Researcher: The target is a cyclic-phosphate processing receiver domain-containing protein from Lactobacillaceae, possibly just one domain of it. Our binder is an antibody Fv.

Target sequence: MKLFLDDLRNVPEGWELVNTVPELEEVFLKHKDQVTHISLDNSLGWNTPQGKTFVDDFIEHQWDVENIWLHSSDFMAVDYMKEQLDIARRGGVISENIKVQIKNYPEDYK

Starting design: VH: EVQLVESGGGLVKPGGSLRLSCAASGYTFSKDVDHWVRQAPGKGLEWIGYINLKNGKTHYNEKFKTRFTISVDKAKNSAYLQMNSLRAEDTAVYYCTRYDPFDYGRYYWGQGTLVTVSS VL: DIQMTQSPSSLSASVGDRVTITCRASEDIDNGLAWYQQKPGKVPKLLIYDASNLETGVPSRFSGTGSGTDYTLTISSLQPEDVATYFCQQDEKTPWTFGQGTKLEIK

The two are predicted to dock like this:
């Protein structure tokens, strides 16, 4: 199960769209053992938590997933999310086996 | 300010056991990971393993896995390294280091405690 | 285990010189690389983490660069107080592994 956090309707084939951080967390926790990939945008529209809030929660609760991908044009937020995830992973707070990658091209999702 | 203090080092005979302690002051360990690293005299650093203080999970360098055990006592805000079947090559300064991703990736190091394994 | 090969083993330079120390990992470590300074009888002091991030309180003459398997610590203008042994460390994968060290001396 591959979850795509974005406020747009154009989700890559084989991915399931979630529009908000609360929705992502609900779906992720309900299907924890089946989710293999989470791909994050940061800007999710007006009056809703940004994608980096999911990263903060992920580390705080010490969640686990095989792949976290970052697909945002918000370079400062991408830097924040990657740095925080890498620091937590290397330190043993979350699994070191989590693959944290920046995936900004449609070819990445094929 | 956060301080880590290792203790429990000393002279021990080959085949003996020793328990090292790492006490933290200035805050509680609840979400941190405690790593142990050693440095033999005139040598480089060698990673021993860690314990996740929230969930109690441990991970060891395979070199030490059968002889060394890392544990925590949350009530005492302390982590421990139990070393068994000690050998002369285990002579080193032993450091605890604390890794907290929420404090901008800071690595806190203790001053170290010397373990000497000799007949 | 990821092997860390550090070069040179020792180095002698003059005050004001630009100094470089290199570290090579046996596989890609994705910037999971730290640099430490250790003076005789002292604990290791973190200088650089995540390959290029300067730790708080470390002088700006220290910098880290590199990616993949090849990483470099640079001291832009050597000072007398920089006499120490320098170690690289990868923390990308357990077990953490360290370079053998570079002993830096003043001519």
């Amino acid at each position: 199960m591959k979850l795509f956090l974005d406020d747009l309707r154009n989700v890559p084939e084989g991915w399931e769209l979630v529009n908000t951080v609360p929705e992502l967390e609900e779906v992720f926790l309900k299907h924890k053992d089946q989710v293999t990939h989470i791909s994050l945008d940061n800007s999710l529209g007006w009056n809703t938590p940004q994608g980096k809030t999911f990263v903060d929660d992920f580390i705080e609760h010490q969640w686990d997933v095989e792949n976290i991908w970052l697909h945002s044009s918000d370079f400062m937020a991408v830097d924040y999310m990657k740095e925080q995830l890498d620091i937590a992973r290397r330190g043993g707070v979350i699994s070191e086996n989590i693959k944290v990658q920046i995936k900004n091209y449609p070819e990445d999702y094929k | 300010e956060v301080q880590l203090v290792e203790s429990g080092g000393g002279l021990v005979k080959p085949g003996g056991s020793l328990r090292l302690s790492c006490a933290a002051s200035g805050y509680t360990f609840s979400k941190d990971v405690d790593h142990w690293v050693r440095q033999a005299p005139g040598k480089g650093l060698e990673w021993i393993g860690y314990i996740n203080l929230k969930n109690g999970k441990t991970h060891y360098n395979e070199k030490f896995k059968t002889r060394f055990t890392i544990s925590v006592d949350k009530a005492k805000n302390s982590a421990y390294l139990q070393m068994n079947s000690l050998r002369a090559e285990d002579t080193a300064v032993y450091y605890c280091t604390r890794y907290d991703p929420f404090d901008y990736g800071r690595y806190y190091w203790g001053q170290g405690t010397l373990v000497t394994v000799s007949s | 285990d990821i092997q860390m090969t550090q070069s040179p083993s020792s180095l002698s330079a003059s005050v004001g010189d630009r100094v470089t120390i290199t570290c090579r990992a046996s596989e890609d470590i994705d910037n999971g690389l730290a640099w430490y300074q250790q003076k005789p009888g002292k604990v290791p002091k973190l200088l650089i983490y995540d390959a290029s991030n300067l730790e708080t309180g470390v002088p700006s003459r220290f910098s880290g660069t590199g990616s993949g398997t090849d990483y470099t610590l640079t001291i832009s203008s050597l000072q007398p107080e920089d006499v120490a042994t320098y170690f690289c460390q990868q923390d990308e994968k357990t077990p953490w592994t360290f370079g053998q060290g570079t002993k830096l001396e003043i001519k």

Where is the site?

Modeller: It spans the target's helical residues I59, E60, K82, E83, D86, I87 and R89, and loop residues Q62, R90, G91, G92, V93 and E96. Numbering runs sequentially along each chain, and binder residues are marked heavy or light. Structures and binding changes alike are computed, not measured in the lab.

Researcher: The first trial changes light N to S at position 53, D to Y at 91 and E to S at 92. N53 hydrogen-bonds to target E83, D91 rests against R90, and E92 forms salt bridges with R89 and R90. Is the predicted binder stronger or weaker?

Modeller: Weaker, so the start remains the incumbent, our best so far. Light Y91 still meets R90, but S53 lets go of E83 and S92 only grazes R90. Losing the salt bridges may contribute, though the mutations aren't separated.

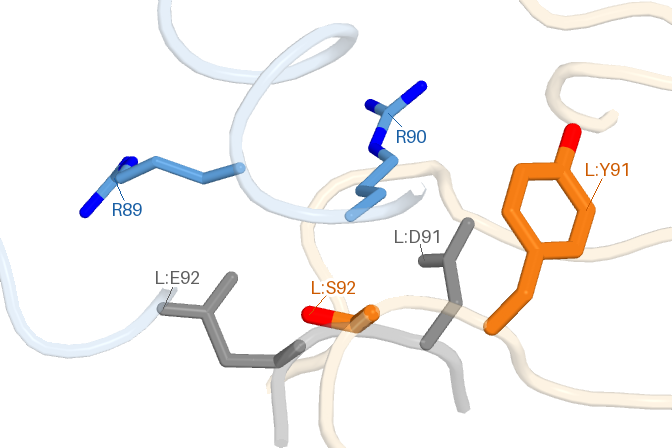
Light E92S and D91Y beside target R89 and R90, with old side chains gray, new ones orange and target residues blue. Each close-up shows one of several predicted models, with close polar atoms joined by dashes; the text goes by what most predictions agree on, which may be fewer bonds.

Researcher: Take heavy V to D at position 33 with light T to I at 94. V33 covers target G91, G92 and V93, while T94 hydrogen-bonds to E96. How does the computed favourability of binding change?

Modeller: It falls sharply, and no reliable pose emerges. Burying a charge against an uncharged loop could be costly, as could removing threonine's hydroxyl.

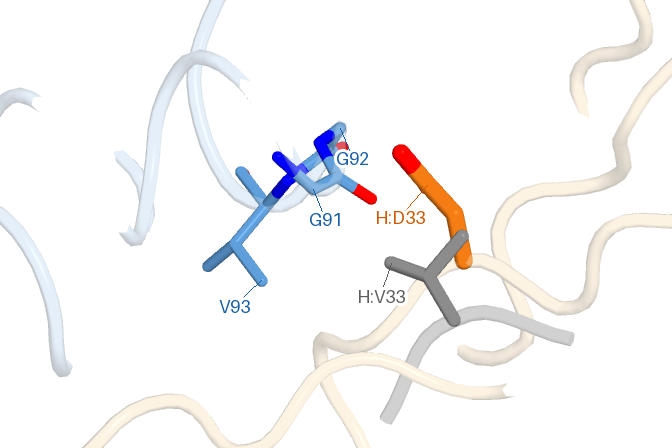
Heavy V33D, laid onto the earlier design's pose, with target G91, G92 and V93.

Researcher: Now heavy F to Y at position 102, with light D to N at 30 and G to S at 32. F102 lies against target I59 and E60, D30 pairs with K82, and G32 skims R90. Any predicted benefit?

Modeller: No benefit, no harm, and we keep the start. Heavy Y102 hydrogen-bonds to E60 and light S32 to R90, but the salt bridges from light 30 to K82 and light E92 to R90 go. Gains and losses may cancel.

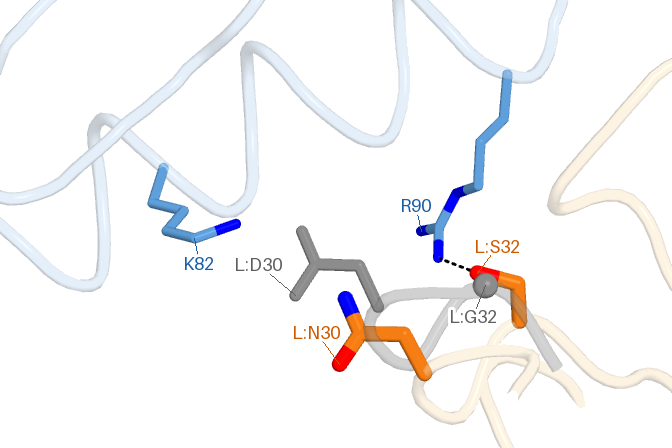
Light D30N and G32S with target K82 and R90.

Researcher: Consider heavy K to L at position 31 with heavy F to Y at 102. K31 in CDR-H1 forms a salt bridge with target E60, which F102 also touches. Is the modelled binder stickier?

Modeller: Yes, it's predicted to be stickier, and becomes the incumbent. Heavy L31 has no consistent contact and Y102 only brushes I59 and E60, so the contacts don't explain the gain. Neither mutation earns the credit alone.

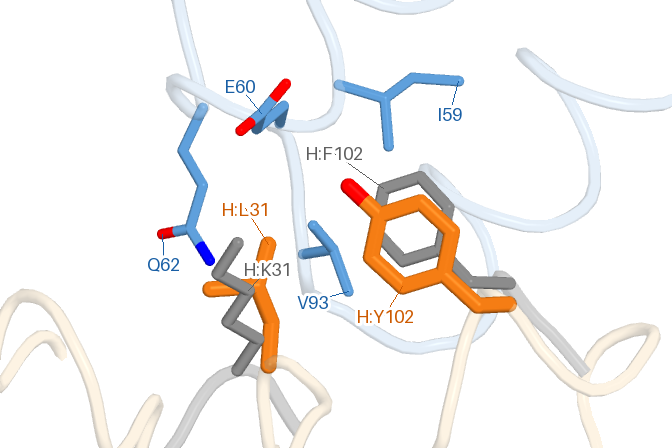
Heavy K31L and F102Y with target I59, E60, Q62 and V93.

Researcher: Light N31 in CDR-L1 just reaches target R90. Suppose I claim that N to K at position 31 improves predicted binding. Do you agree?

Modeller: I disagree; it's about equal and isn't kept. Lysine also only grazes R90, so this position probably lies too far out to matter much.

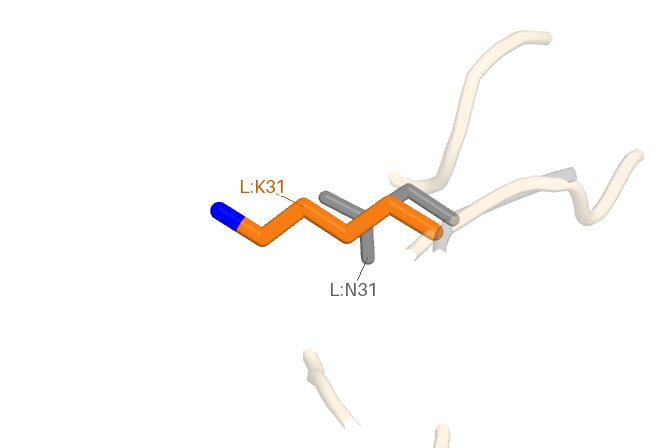
Light N31K, with no target residue close enough to draw.

Researcher: Its neighbour, light G32, also skims target R90. With G to D at position 32, is predicted binding stronger or weaker?

Modeller: Weaker. Light D32 and D91 both gain salt bridges to R90, but light E92 loses its own, and D30's backbone bond to R90 goes. Another acid in this acidic cluster may simply compete for the same arginine.

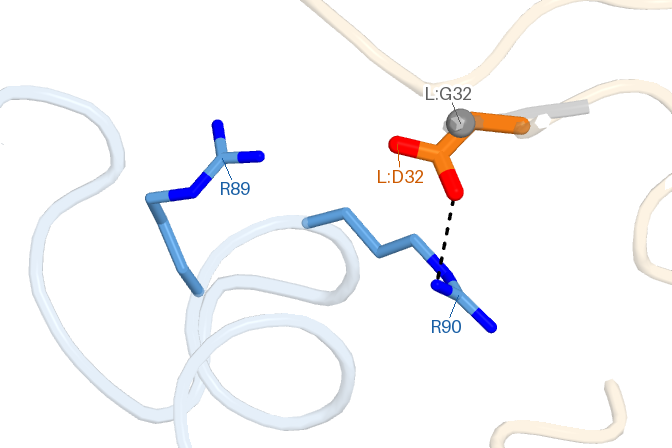
Light G32D with target R89 and R90.

Researcher: What about light D to Y at position 91 alone, where the CDR-L3 aspartate rests against target R90? What happens to computed favourability?

Modeller: It goes down. Tyrosine still lies against R90, while light N53 loses its bond to E83. The large ring may fit poorly, but the contacts give no clear cause.

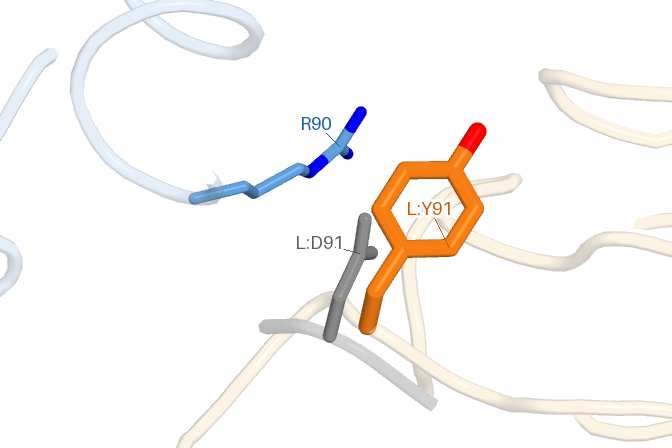
Light D91Y with target R90.

Researcher: Heavy L31 has no consistent partner in the incumbent. Any predicted benefit from L to G at position 31?

Modeller: Neither benefit nor harm, so leucine stays. Glycine lightly touches target Q62 and V93. The leucine side chain seems to contribute little at this stage.

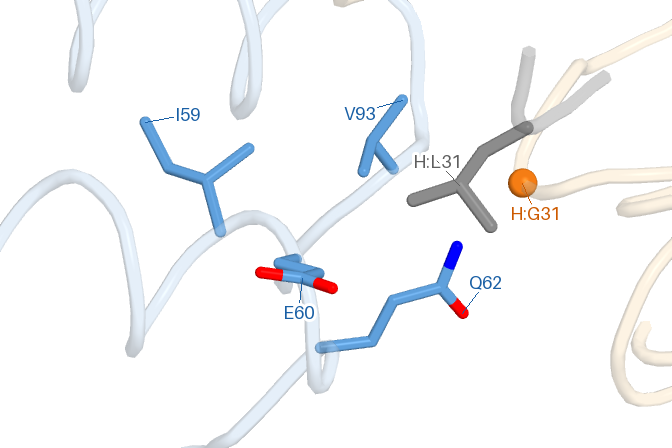
Heavy L31G with target I59, E60, Q62 and V93.

Researcher: Light Y49 is a framework residue with no lasting hold on the target. Does Y to S at position 49 make the modelled binder stickier?

Modeller: No, it's predicted to be about equally sticky, and tyrosine stays. Serine makes no lasting contact either, which probably explains the indifference.

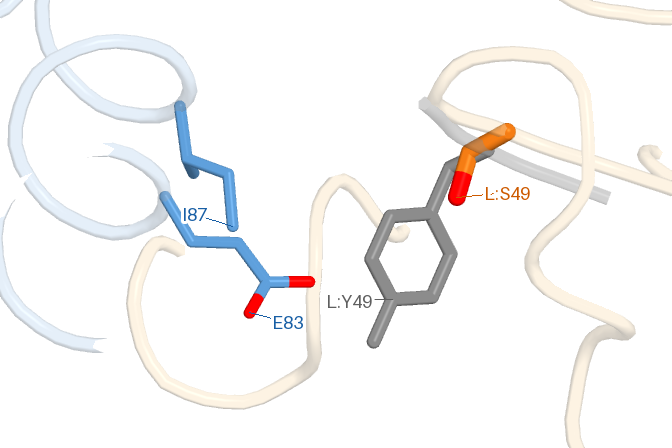
Light Y49S with target E83 and I87.

Researcher: Heavy D100 in CDR-H3 has no regular target contact. I claim D to K at position 100 beats the incumbent in predicted binding. Agree?

Modeller: Agreed, it's predicted to bind better and takes over. Lysine has no regular contact either. Heavy L31 now meets V93, while heavy V33 leaves G92 and light N53 leaves E83. The charge reversal might suit this acid-rich target or shift the loop, but that is inference.

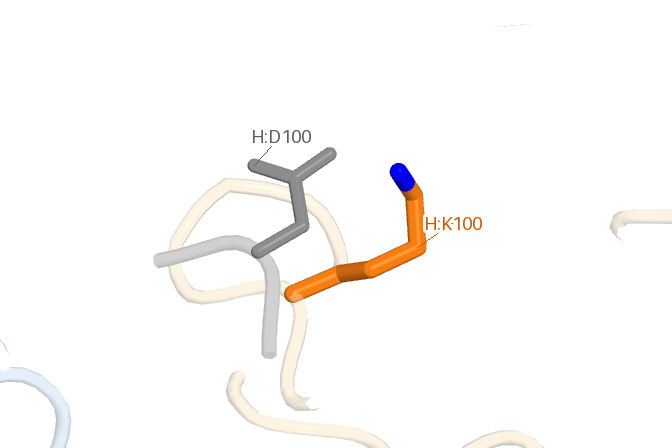
Heavy D100K, with no target residue close enough to draw.

Researcher: Light T94 in CDR-L3 nestles against target E96, hydrogen-bonding through backbone and side chain. Is T to S at position 94 predicted to be stronger or weaker?

Modeller: Weaker. Serine keeps the hydrogen bonds but loses the close packing. Threonine's methyl group probably fills space against E96 or steadies the hydroxyl.

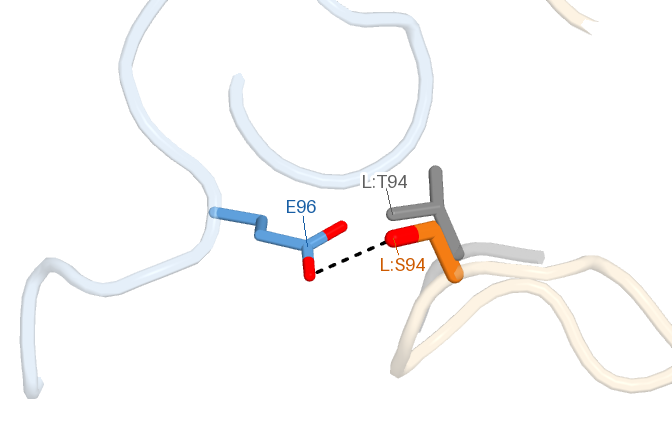
Light T94S with target E96.

Researcher: Next come light N to K at position 31, D to H at 91 and W to I at 96. D91 lies against target R90, and the other two graze it. How does computed favourability respond?

Modeller: It goes up, and all three join the incumbent. Light H91 lies against R90, K31 grazes it and I96 has no settled contact. Heavy Y102 gains a hydrogen bond to E60 and heavy V33 regains G92, while light D50 loses its R90 salt bridge. The interface may be settling differently. K31 was neutral alone, hinting at the other two, but neither is isolated.

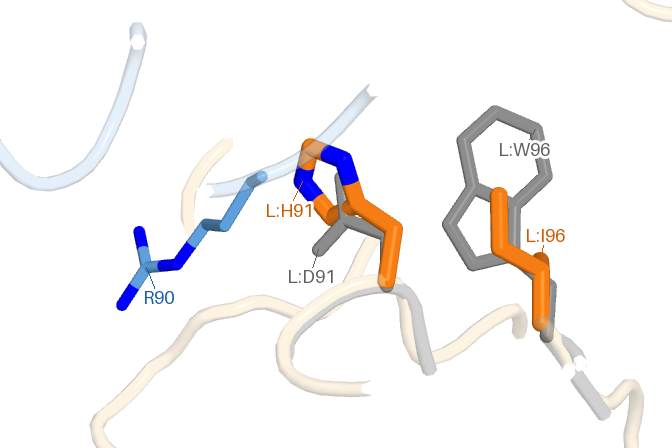
Light D91H and W96I with target R90.

Researcher: Take heavy Y to I at position 99 with light T to R at 94. Y99 in CDR-H3 hydrogen-bonds to the backbone of target I87 and touches I87, R90, G91 and V93; T94 holds E96. Any predicted benefit?

Modeller: None; it's a large predicted liability. Light R94 gains a salt bridge to E96 and bonds to the R89 and R90 backbone, but heavy I99 reaches only G91. Heavy K54 and Y102 also lose their bonds to E60. The new links apparently can't replace what tyrosine and threonine supplied together.

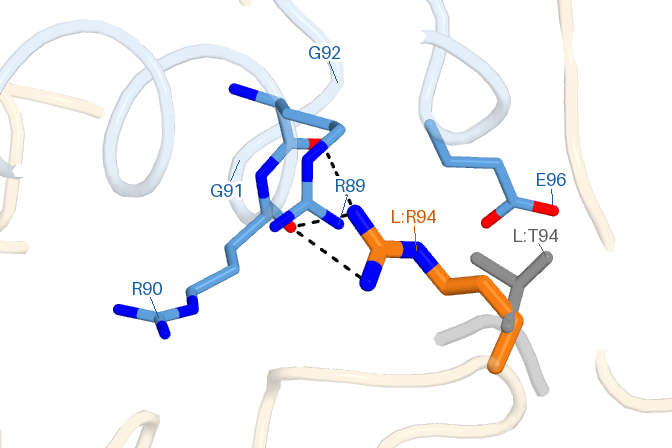
Light T94R with target R89, R90, G91, G92 and E96.

Researcher: In CDR-H2, heavy Y50 rests on target G92, and heavy N52 hydrogen-bonds to Q62 and the backbone of G92 and V93. Do Y to K at position 50 and N to P at 52 make the modelled binder stickier?

Modeller: No, far less sticky in the prediction. Heavy K50 bonds to R90's backbone and touches G91, but proline cannot donate hydrogen bonds, and heavy V33 slips off G92 and V93. Together they probably disrupt the cradle around the target's glycine loop.

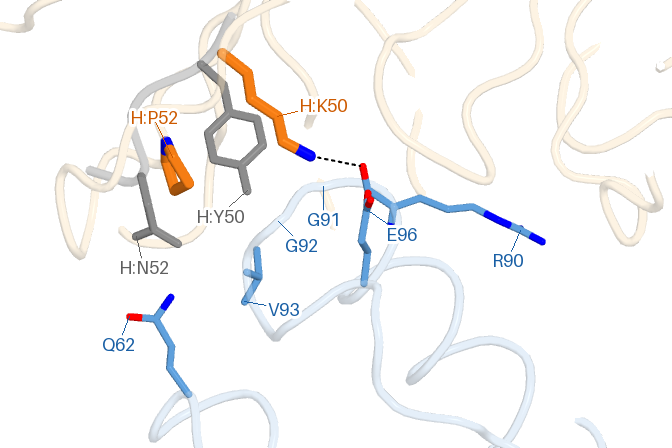
Heavy Y50K and N52P with target Q62, R90, G91, G92, V93 and E96.

Researcher: Now that same heavy N goes to S at position 52, with light D to E at 30, where aspartate pairs with target K82 near D86. I claim better predicted binding. Agree?

Modeller: I disagree; it's about equal, so the incumbent stays. Light E30 reproduces aspartate's contacts. Heavy S52 keeps the Q62 bond but drops those to the backbone, suggesting they are dispensable here.

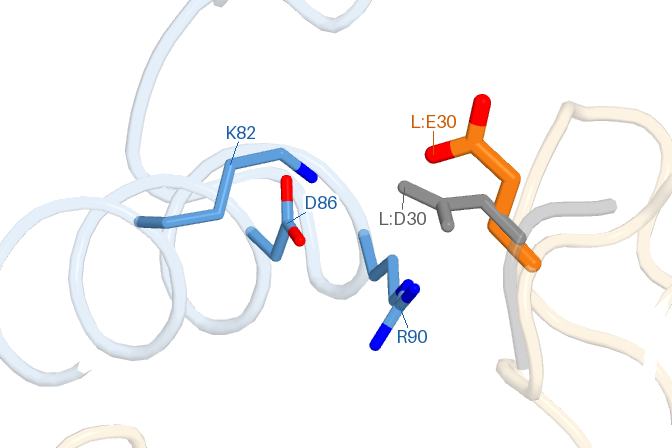
Light D30E with target K82, D86 and R90.

Researcher: In CDR-H3, heavy P101 sits against target V93 and heavy G105 skims I87. With P to S at position 101 and G to L at 105, is predicted binding stronger or weaker?

Modeller: Much weaker. Heavy L105 presses against I87, but S101 hardly reaches V93, heavy L31 leaves I59 and V93, and heavy Y102 loses its E60 bond. Proline and glycine may shape this loop, though their roles aren't separated.

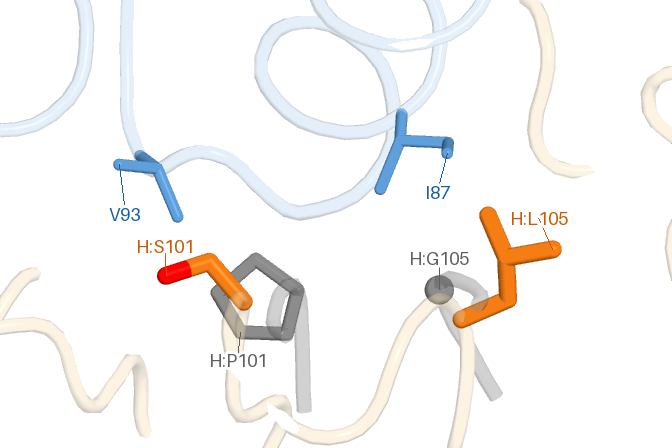
Heavy P101S and G105L with target I87 and V93.

Researcher: Which design comes out best overall?

Modeller: The incumbent carrying heavy L31, K100 and Y102 with light K31, H91 and I96. It is predicted to bind far better than the start, with a confidently modelled interface.

Final design: VH: EVQLVESGGGLVKPGGSLRLSCAASGYTFSLDVDHWVRQAPGKGLEWIGYINLKNGKTHYNEKFKTRFTISVDKAKNSAYLQMNSLRAEDTAVYYCTRYKPYDYGRYYWGQGTLVTVSS VL: DIQMTQSPSSLSASVGDRVTITCRASEDIDKGLAWYQQKPGKVPKLLIYDASNLETGVPSRFSGTGSGTDYTLTISSLQPEDVATYFCQQHEKTPITFGQGTKLEIK

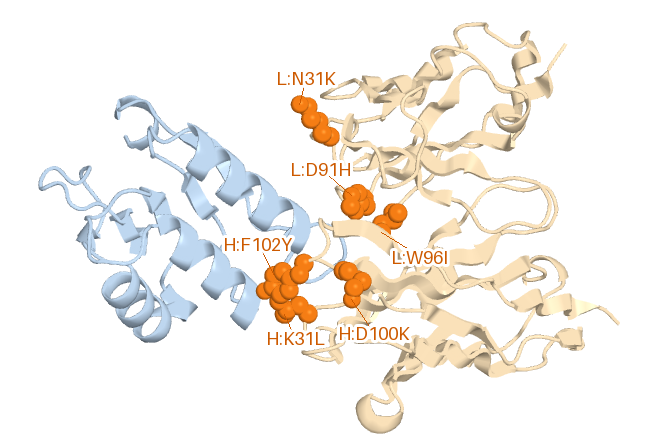
The final complex, with the target pale blue, the binder pale orange and side chains that differ from the start as orange spheres.

Researcher: So what does this target want from a binder?

Modeller: The predictions favour a close, uncharged fit around its G91, G92 and V93 loop: valine at heavy 33, histidine at 35, tyrosines at 50 and 99, proline at 101, and asparagine or serine at 52 for Q62. Evidence here comes from contacts and combined mutations. Nearby, heavy L31 and Y102 meet E60, and heavy 100 prefers lysine to aspartate.

On the light chain, they favour threonine at 94 against E96, and retain an acid at 30 for K82 and glutamate at 92 for R89 and R90. Histidine at 91 is favoured in combination with isoleucine at 96.

They disfavour aspartate at light 32, tyrosine at light 91 and serine at light 94, as well as paired changes that disturb the heavy residues around the glycine loop. An added salt bridge is no guarantee of better predicted binding.